A tryptophan on a helix is the most distinctive residue of this site on a bacterial MIP18 family-like domain-containing protein. The binder designed against it is a nanobody.

Target sequence: MASGTDTPNSAWREAVVSALLDSPDIVQVLRLTIVEDSDSKTLVVAASVACVDTLPTHVLAGALRDAKRRVEEVVGQSTVYLEPDLVRDPDRDEPATDVIVIKASD

Starting nanobody: QVQLVESGGGLVQAGGSLRLSCAASRRLPKGYTVAWFRQAPGKEREFVAKIHWGLGITTYGDSVKGRFTISRDNAEYLVYLQMDSLKPEDTAVYYCAAADWLPLSNSESDFDYWGQGTQVTVSS

Here is the predicted structure of the unmutated complex.
């Protein structure tokens, strides 16, 4: 895991969270992990999301696919992984966020 | 693919202002990031500012924060760098660059598309 003092810009994080939540079926972003891979010039965006309870599987799959597309529109070249999780966490105002920067060889 | 052309460079007195333009050859998709870098003689290329095309999120290098402003004009496919309170230390060739993603760091290695550069000279 890369170390450093890079703090995520809250504006891009808010935009990613907003893109994920732009759905009637996703109610909260619980965790957000961003990996910047400078060698491949891309982001890996991984998130755990709380979804509406009791969604049929095909509705859930569609909601996650659409959410991935919305994130890709925001951040550009990226690989987005979404994990549906249990019920929302009312004690969490913002997702737990990790940012990892993998520096390219010079 | 996108082509970038800078313009607006020149000679300006210390304390003065100058506006650089970067013209893209086509409308940029929302996920693109456009940046300005600069290189003074004998020095490495230095990050100046970047703007995410779709979100409008801006980031500035520490040496220019508060003095420079990056902005975009979607109608003309332009990115501007407004440079105020110029100092002799700002003398450099300024390059426009673009990436088809959202770099979180300010490394030049994150950008694949580069313009030819425009000279800015700040006299005492």
């Amino acid at each position: 895991m890369a170390s450093g003092t890079d703090t995520p810009n809250s504006a891009w994080r808010e935009a990613v969270v907003s893109a994920l939540l732009d759905s009637p079926d996703i109610v909260q972003v619980l965790r957000l992990t961003i990996v910047e891979d400078s060698d491949s010039k891309t982001l890996v965006v991984a998130a755990s999301v709380a979804c509406v309870d009791t969604l049929p599987t095909h509705v859930l799959a569609g909601a996650l696919r659409d959410a991935k597309r919305r994130v890709e529109e925001v951040v550009g070249q990226s690989t987005v992984y979404l994990e549906p999780d249990l019920v929302r966490d009312p004690d969490r105002d913002e997702p737990a966020t990790d940012v990892i920067v993998i520096k390219a060889s010079d | 693919q996108v082509q970038l052309v800078e313009s607006g460079g020149g000679l300006v007195q210390a304390g003065g202002s100058l506006r650089l333009s970067c013209a893209a050859s086509r409308r940029l998709p929302k996920g693109y990031t456009v940046a300005w870098f600069r290189q003074a003689p004998g020095k490495e290329r230095e990050f100046v500012a970047k703007i995410h095309w779709g979100l409008g999120i801006t980031t500035y290098g520490d040496s220019v924060k508060g003095r420079f402003t990056i902005s975009r004009d979607n109608a003309e496919y332009l990115v501007y760098l407004q440079m105020d309170s110029l100092k002799p230390e700002d003398t450099a060739v300024y390059y426009c660059a673009a990436a088809d993603w959202l770099p979180l760091s300010n490394s030049e290695s994150d950008f694949d598309y580069w313009g030819q550069g425009t000279q800015v000279t700040v006299s005492s």

Numbering runs sequentially along each chain, not by an antibody scheme. All structures and binding effects described here are predicted rather than measured.

That tryptophan, Trp12, shares the site with the target's helical Val74 and Val75, strand residues Glu36, Lys41 and Leu43, and loop residue Gln77. The nanobody's CDR2 loop meets the helices, while CDR3 extends across to the strands. Each candidate is made from, and compared with, the best design so far, called the template.

## Candidate 1: Ser109→Leu

Ser109→Leu in CDR3 is expected to leave affinity about the same. Serine's backbone hydrogen-bonds to the target's Lys41, whereas leucine only brushes Ser38, Lys41 and Ala104 of the target. That bond appears dispensable here, and the template stays.

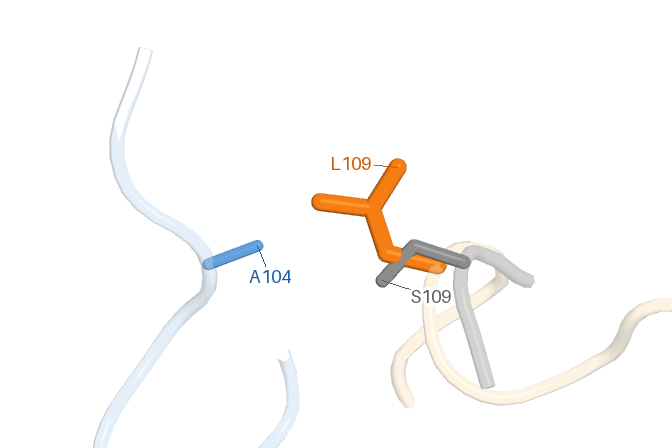
Ser109→Leu near the target's Ala104, with the old side chain gray, the new one orange and target residues blue. The close-ups each come from a single predicted structure, whose polar contacts are dashed; the text follows the consensus of the predictions, so the two can differ.

## Candidate 2: Leu104→Ala

Leu104→Ala in CDR3 is expected to reduce affinity greatly. Leucine packs against the target's Trp12, Glu36 and Leu43, and its backbone hydrogen-bonds to Glu36. With alanine, no reliable binding arrangement emerges. A methyl group probably cannot fill the space between helix and strands.

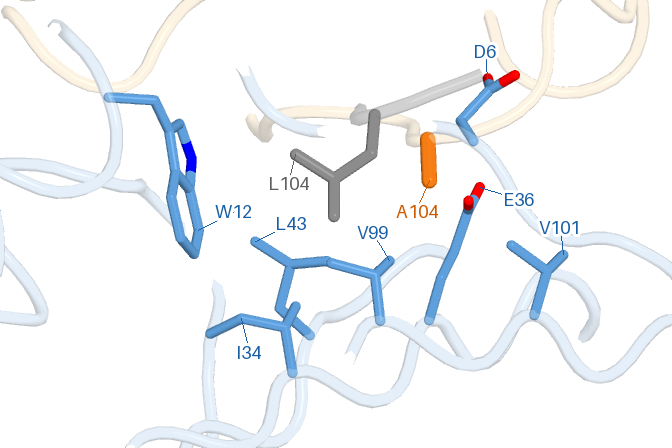
Leu104→Ala amid the target's Trp12, Ile34, Glu36 and Leu43.

## Candidate 3: Gly31→Ala and Leu104→Asn

Together, Gly31→Ala in CDR1 and Leu104→Asn in CDR3 bring a large predicted loss of affinity. Glycine lies lightly against the target's Glu73 to Gly76, and the candidate cannot be placed with confidence. A polar amide in leucine's largely hydrophobic surroundings is a plausible cause, but this pairing cannot separate the two effects.

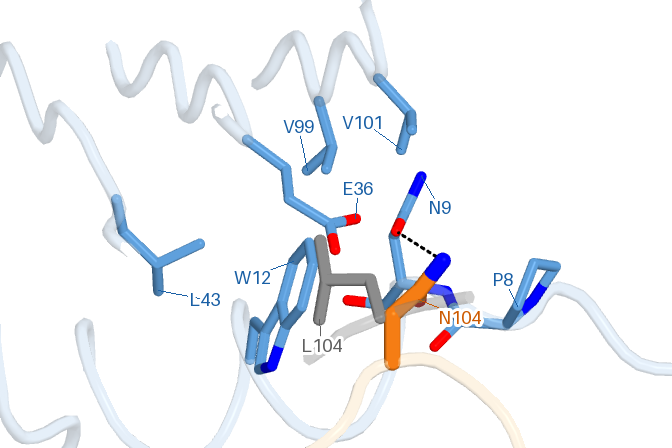
Leu104→Asn near the target's Asn9, Trp12, Glu36 and Leu43.

## Candidate 4: Trp101→Leu

Affinity is expected to fall sharply with Trp101→Leu. This CDR3 tryptophan spreads over the target's Glu36, Lys41, Thr42, Leu43 and Gln77, and the leucine version has no dependable modelled complex. Hydrophobicity alone seems insufficient where a broad, flat ring spans strand and loop residues.

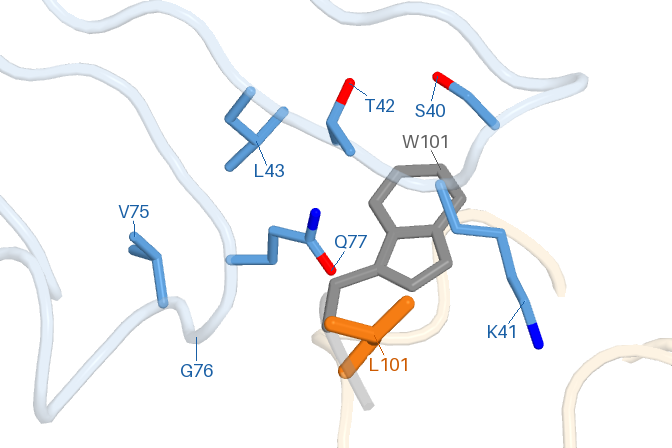
Trp101→Leu beside the target's Lys41, Thr42, Leu43 and Gln77.

## Candidate 5: Lys30→Pro

Lys30→Pro in CDR1 is expected to reduce affinity. Lysine only grazes the target's Glu73 and Val74, yet with proline the binding arrangement becomes uncertain. Proline may constrain the loop unfavorably, or the positive charge near Glu73 may be missed.

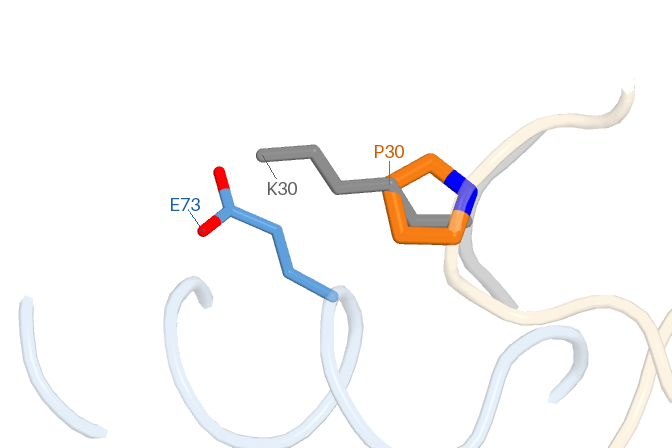
Lys30→Pro near the target's Glu73.

## Candidate 6: Ile57→Met

Predicted affinity is essentially unchanged by Ile57→Met in CDR2. Both side chains rest on the target's Ala11 and Trp12, suggesting that this patch accepts either a branched or an unbranched hydrophobic group. The template keeps isoleucine.

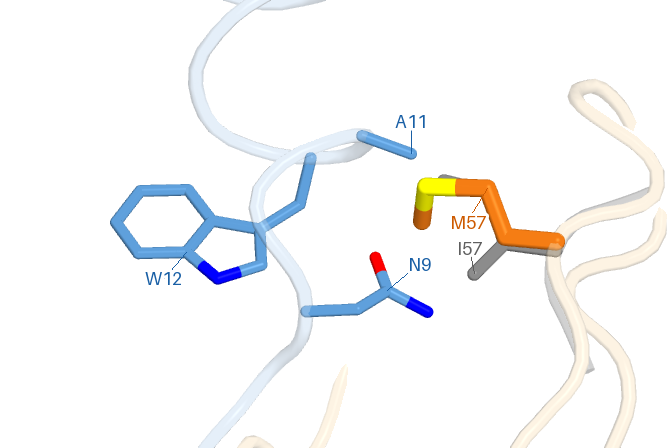
Ile57→Met against the target's Asn9, Ala11 and Trp12.

## Candidate 7: Leu102→Met

Leu102→Met in CDR3 is expected to enhance affinity. Like leucine, methionine packs against the target's Trp12 and Val75 and forms a backbone-to-backbone hydrogen bond with Val75. It also reaches the target's Leu43, so its longer, flexible side chain probably fills this hydrophobic space more completely. This candidate becomes the template.

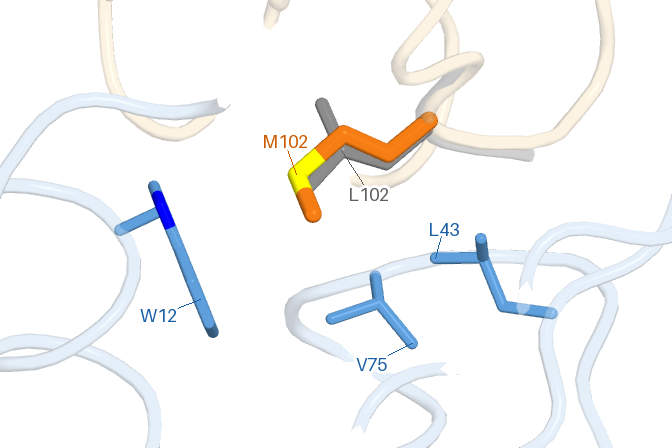
Leu102→Met among the target's Trp12, Leu43 and Val75.

## Candidate 8: Asp100→Asn

Asp100→Asn in CDR3 makes little difference to expected affinity. Asparagine gives up aspartate's packing against the target's Gln77 but keeps the hydrogen bond between their backbones. The negative charge appears unnecessary, though with nothing gained the template retains it.

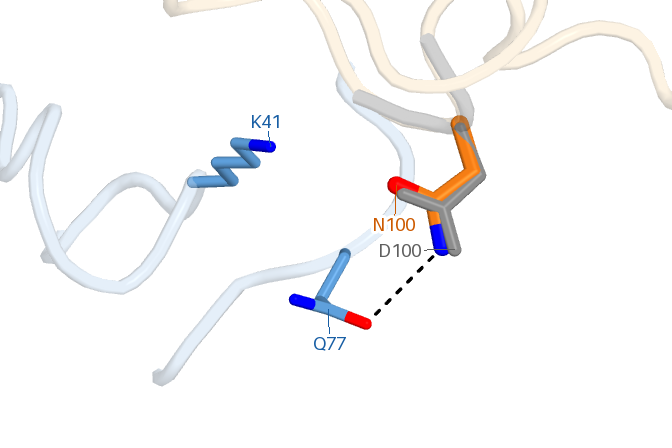
Asp100→Asn beside the target's Lys41 and Gln77.

## Candidate 9: Phe111→Asn

A gain in affinity is predicted for Phe111→Asn in CDR3. Either residue scarcely meets the target's Lys41, so the effect is probably indirect, through a resettling of the loops. The nanobody's Thr33 and Lys50 now pack on the target's Trp12, and its Gly31 makes a backbone hydrogen bond with the target's Glu73.

In exchange, the nanobody's Leu55 leaves the target's Ala15, Leu104 leaves Leu43, and Trp101 loses a hydrogen bond to the Lys41 backbone. Asn111 joins Met102 in the template.

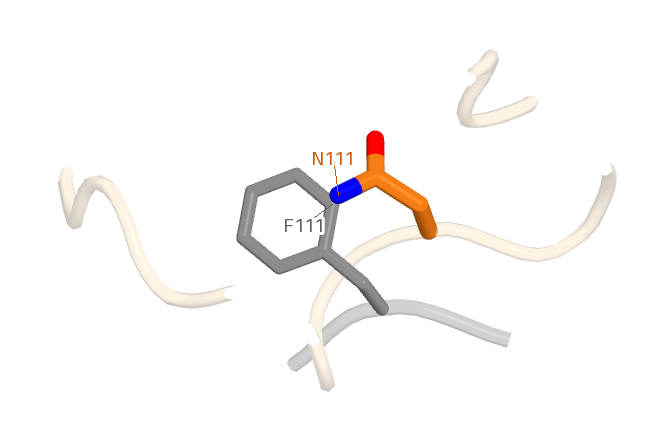
Phe111→Asn, with no target residue close enough to be drawn.

## Candidate 10: Lys30→Ser

Lys30→Ser is expected to reduce affinity markedly. Serine adds a hydrogen bond to the backbone of the target's Glu73, but the nanobody's His52 stops packing on the target's Val74. Serine and proline both remove a positive charge near Glu73, so lysine may contribute electrostatic attraction despite its slight contact.

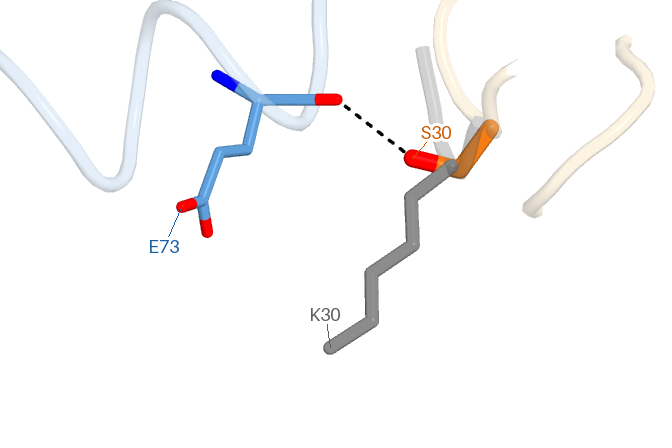
Lys30→Ser next to the target's Glu73.

## Candidate 11: Thr33→His

With Thr33→His in CDR1, expected affinity drops steeply. Threonine sits against the target's Trp12, while histidine yields no trustworthy placement of the nanobody. The larger imidazole ring may crowd the residues gathered around that tryptophan.

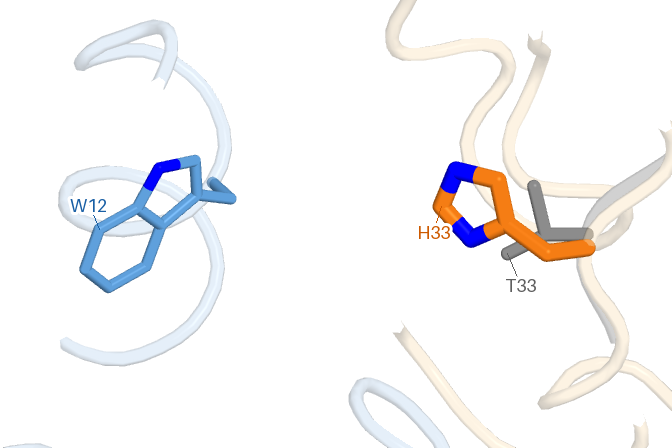
Thr33→His beside the target's Trp12.

## Candidate 12: Gly31→Ile and Asp112→Thr

Gly31→Ile in CDR1, combined with Asp112→Thr in CDR3, is expected to reduce affinity substantially. Isoleucine packs on the target's Gly76 but forfeits glycine's backbone hydrogen bond with Glu73. Position 112 stays in marginal contact with the target's Lys41, now without an opposing charge.

The nanobody's His52 and Leu55 also stop packing on the target's Val74, and its Asp100 loses the backbone bond to Gln77. Bulk at position 31 may push the loops away, although neither substitution is tested alone.

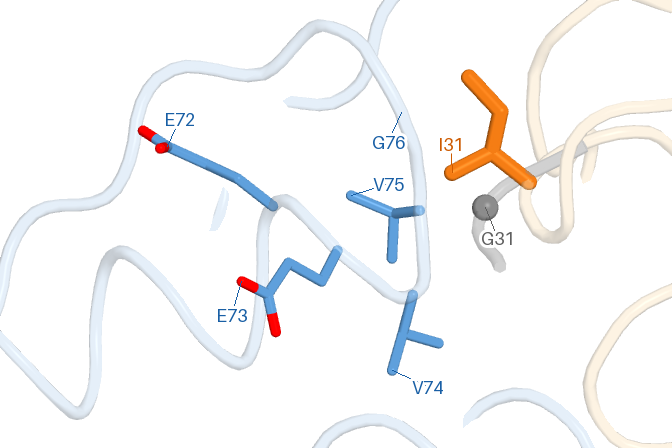
Gly31→Ile along the target's Glu72 to Gly76.

## Candidate 13: Pro29→Ser and Asp110→Thr

Pro29→Ser in CDR1 and Asp110→Thr in CDR3 are jointly expected to enhance affinity. Position 29 has no persistent target contact before or after. Asp110 lies close to the target's similarly charged Glu36, whereas neutral threonine just skims Glu36, Ser38 and Lys41. The nanobody's Ser109 also gains a backbone hydrogen bond to the target's Lys41.

Relief of charge repulsion is a reasonable explanation, but the credit belongs to the pair. Both substitutions enter the template.

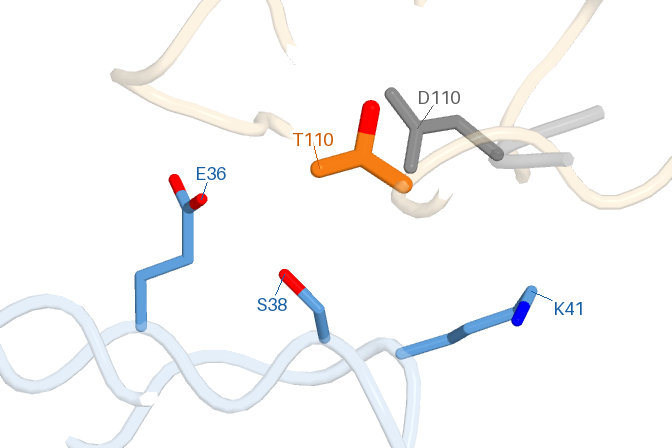
Asp110→Thr near the target's Glu36, Ser38 and Lys41.

## Candidate 14: Pro103→Trp

Pro103→Trp in CDR3 carries a large predicted cost in affinity. Proline lightly touches the target's Trp12 and Glu36, and tryptophan only Glu36. The target's Lys41 even gains a hydrogen bond from the backbone of the nanobody's Asn111 and a salt bridge with Asp112. These contacts do not explain the loss; proline may help shape the loop between Met102 and Leu104.

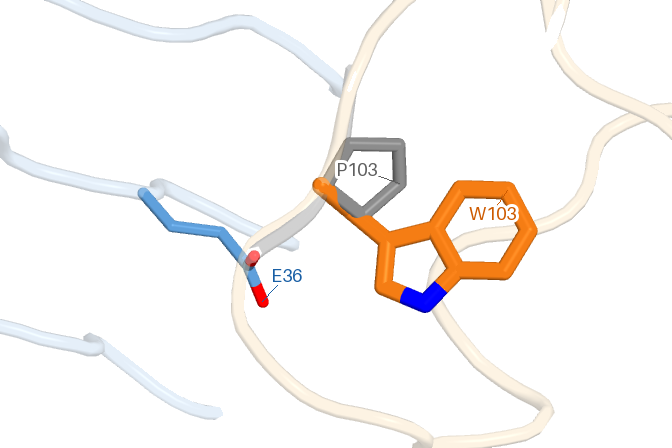
Pro103→Trp near the target's Glu36.

## Candidate 15: Met102→Trp

Met102→Trp is expected to hold affinity roughly level. Tryptophan keeps methionine's contacts with the target's Trp12 and Val75, trades Leu43 for Ala15 and Val74, and adds a hydrogen bond from its backbone to Trp12. The nanobody's Ser105 and Ser109 gain hydrogen bonds to the target's Ser38, but its Thr33, Lys50 and His52 no longer pack on Trp12. Gains and losses apparently cancel, and methionine stays.

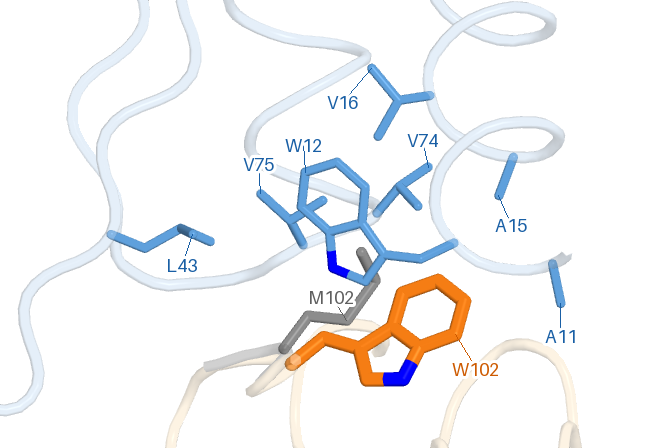
Met102→Trp among the target's Trp12, Ala15, Leu43, Val74 and Val75.

## Candidate 16: Leu104→Val and Ser109→Asp

The CDR3 pair Leu104→Val and Ser109→Asp is expected to reduce affinity. In this template, leucine packs against the target's Asn9, Trp12, Ile34 and Val99; valine reaches only Trp12. Both positions keep their backbone hydrogen bonds, but the nanobody's Thr33, Lys50 and His52 again come off Trp12. The shorter side chain is a likely contributor, though the added negative charge cannot be excluded.

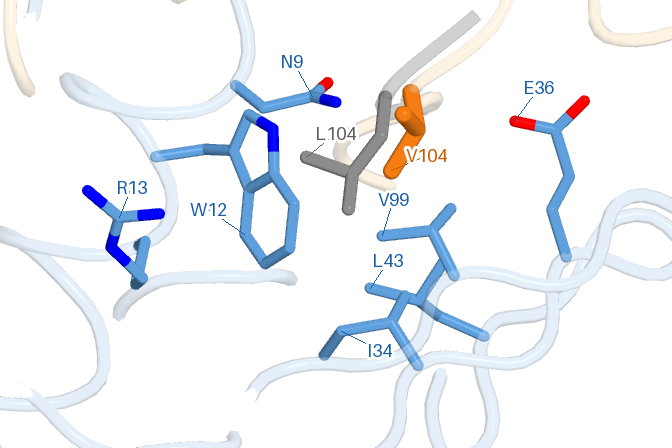
Leu104→Val amid the target's Asn9, Trp12, Ile34 and Val99.

## Candidate 17: Met102→Leu

Restoring the original residue through Met102→Leu is expected to reduce affinity severely. Leucine keeps its backbone bond and packing with the target's Val75 but misses Trp12 and Leu43. The nanobody's Thr33, Lys50 and His52 also lose Trp12, and new packing by Leu55, Trp101 and Leu104 evidently does not compensate. Methionine's reach seems to matter even more in this template than before.

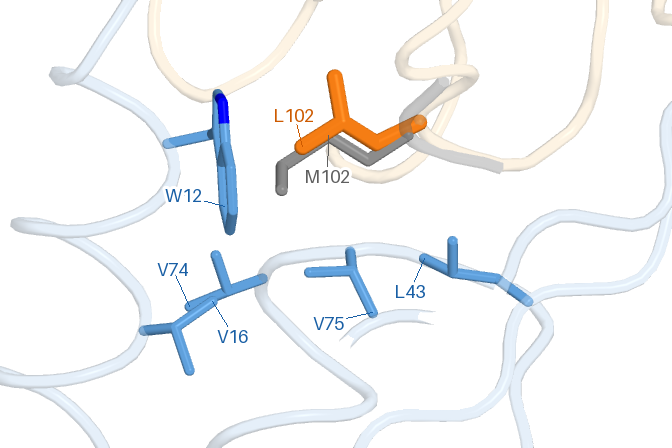
Met102→Leu near the target's Trp12, Leu43 and Val75.

## Candidate 18: Leu104→Asn

On its own, Leu104→Asn produces a major drop in predicted affinity. Asparagine hydrogen-bonds to the target's Asn9 and keeps the backbone bond to Glu36, but leucine's packing disappears, as does that of the nanobody's Thr33, Lys50 and His52 on Trp12. A hydrogen bond seems a poor exchange for hydrophobic filling, consistent with the alanine and valine results.

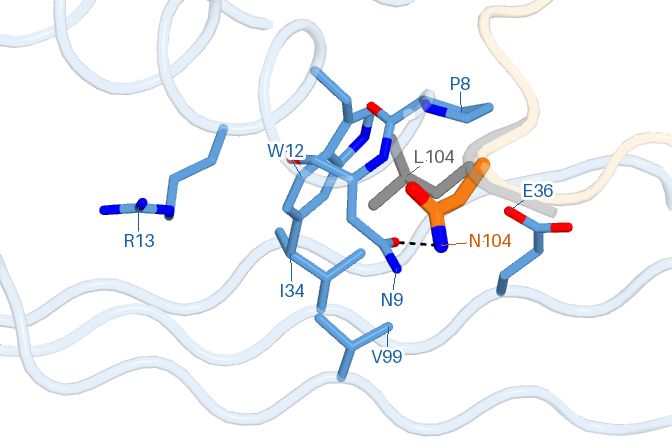
Leu104→Asn amid the target's Asn9, Trp12, Ile34 and Val99.

## Candidate 19: Met102→Phe

Met102→Phe is expected to weaken binding considerably. Phenylalanine packs and forms backbone hydrogen bonds with the target's Trp12 and Val75, but loses Leu43, while the nanobody's Thr33, Lys50 and His52 leave Trp12. Tryptophan shares those losses without a net penalty, perhaps because it reaches the target's Ala15 and Val74, which phenylalanine does not.

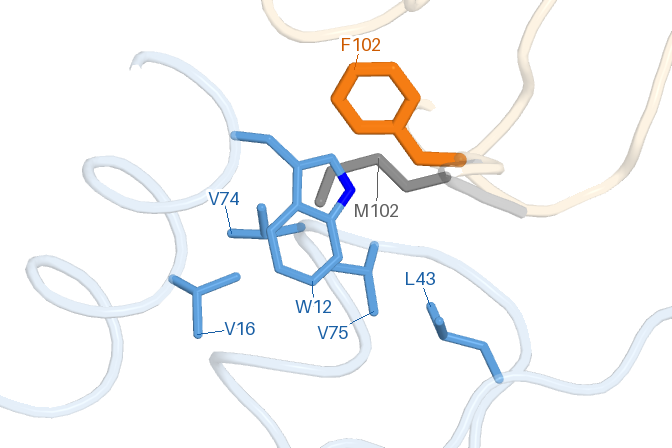
Met102→Phe among the target's Trp12, Val16, Leu43 and Val75.

## What the target favors

The best design is candidate 13, which carries Pro29→Ser, Leu102→Met, Asp110→Thr and Phe111→Asn. Its modelled interface is confident, and its expected affinity is far above that of the starting nanobody.

Final nanobody: QVQLVESGGGLVQAGGSLRLSCAASRRLSKGYTVAWFRQAPGKEREFVAKIHWGLGITTYGDSVKGRFTISRDNAEYLVYLQMDSLKPEDTAVYYCAAADWMPLSNSESTNDYWGQGTQVTVSS

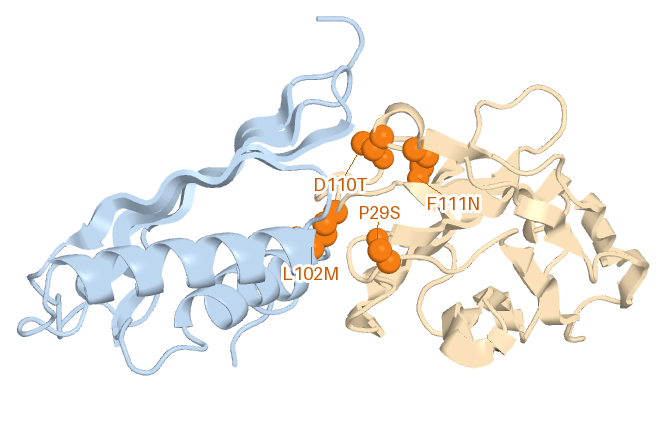
The whole final complex, with the target pale blue, the nanobody pale orange and side chains that differ from the start as orange spheres.

The predictions favor an interface carried by three hydrophobic CDR3 residues. Position 101 prefers tryptophan's broad ring over the target's Lys41 to Leu43. Position 102 needs reach beyond the target's Trp12 and Val75, which methionine or tryptophan provides. Position 104 prefers leucine against the target's Trp12, Ile34 and Val99. Around this core, the nanobody's Thr33, Lys50, His52 and Ile57 enclose Trp12, and its backbone hydrogen-bonds to the target's Glu36, Glu73, Val75 and Gln77.

The predictions also favor keeping the nanobody's Lys30, Thr33 and Pro103 and adopting Asn111. Support for Gly31 and for a neutral residue at 110 is less certain, since it comes from paired substitutions. Positions 57, 100 and 109 each tolerate an alternative. The changes to avoid are a smaller or polar side chain at 104, leucine at 101, leucine or phenylalanine at 102, and bulky rings at 33 or 103.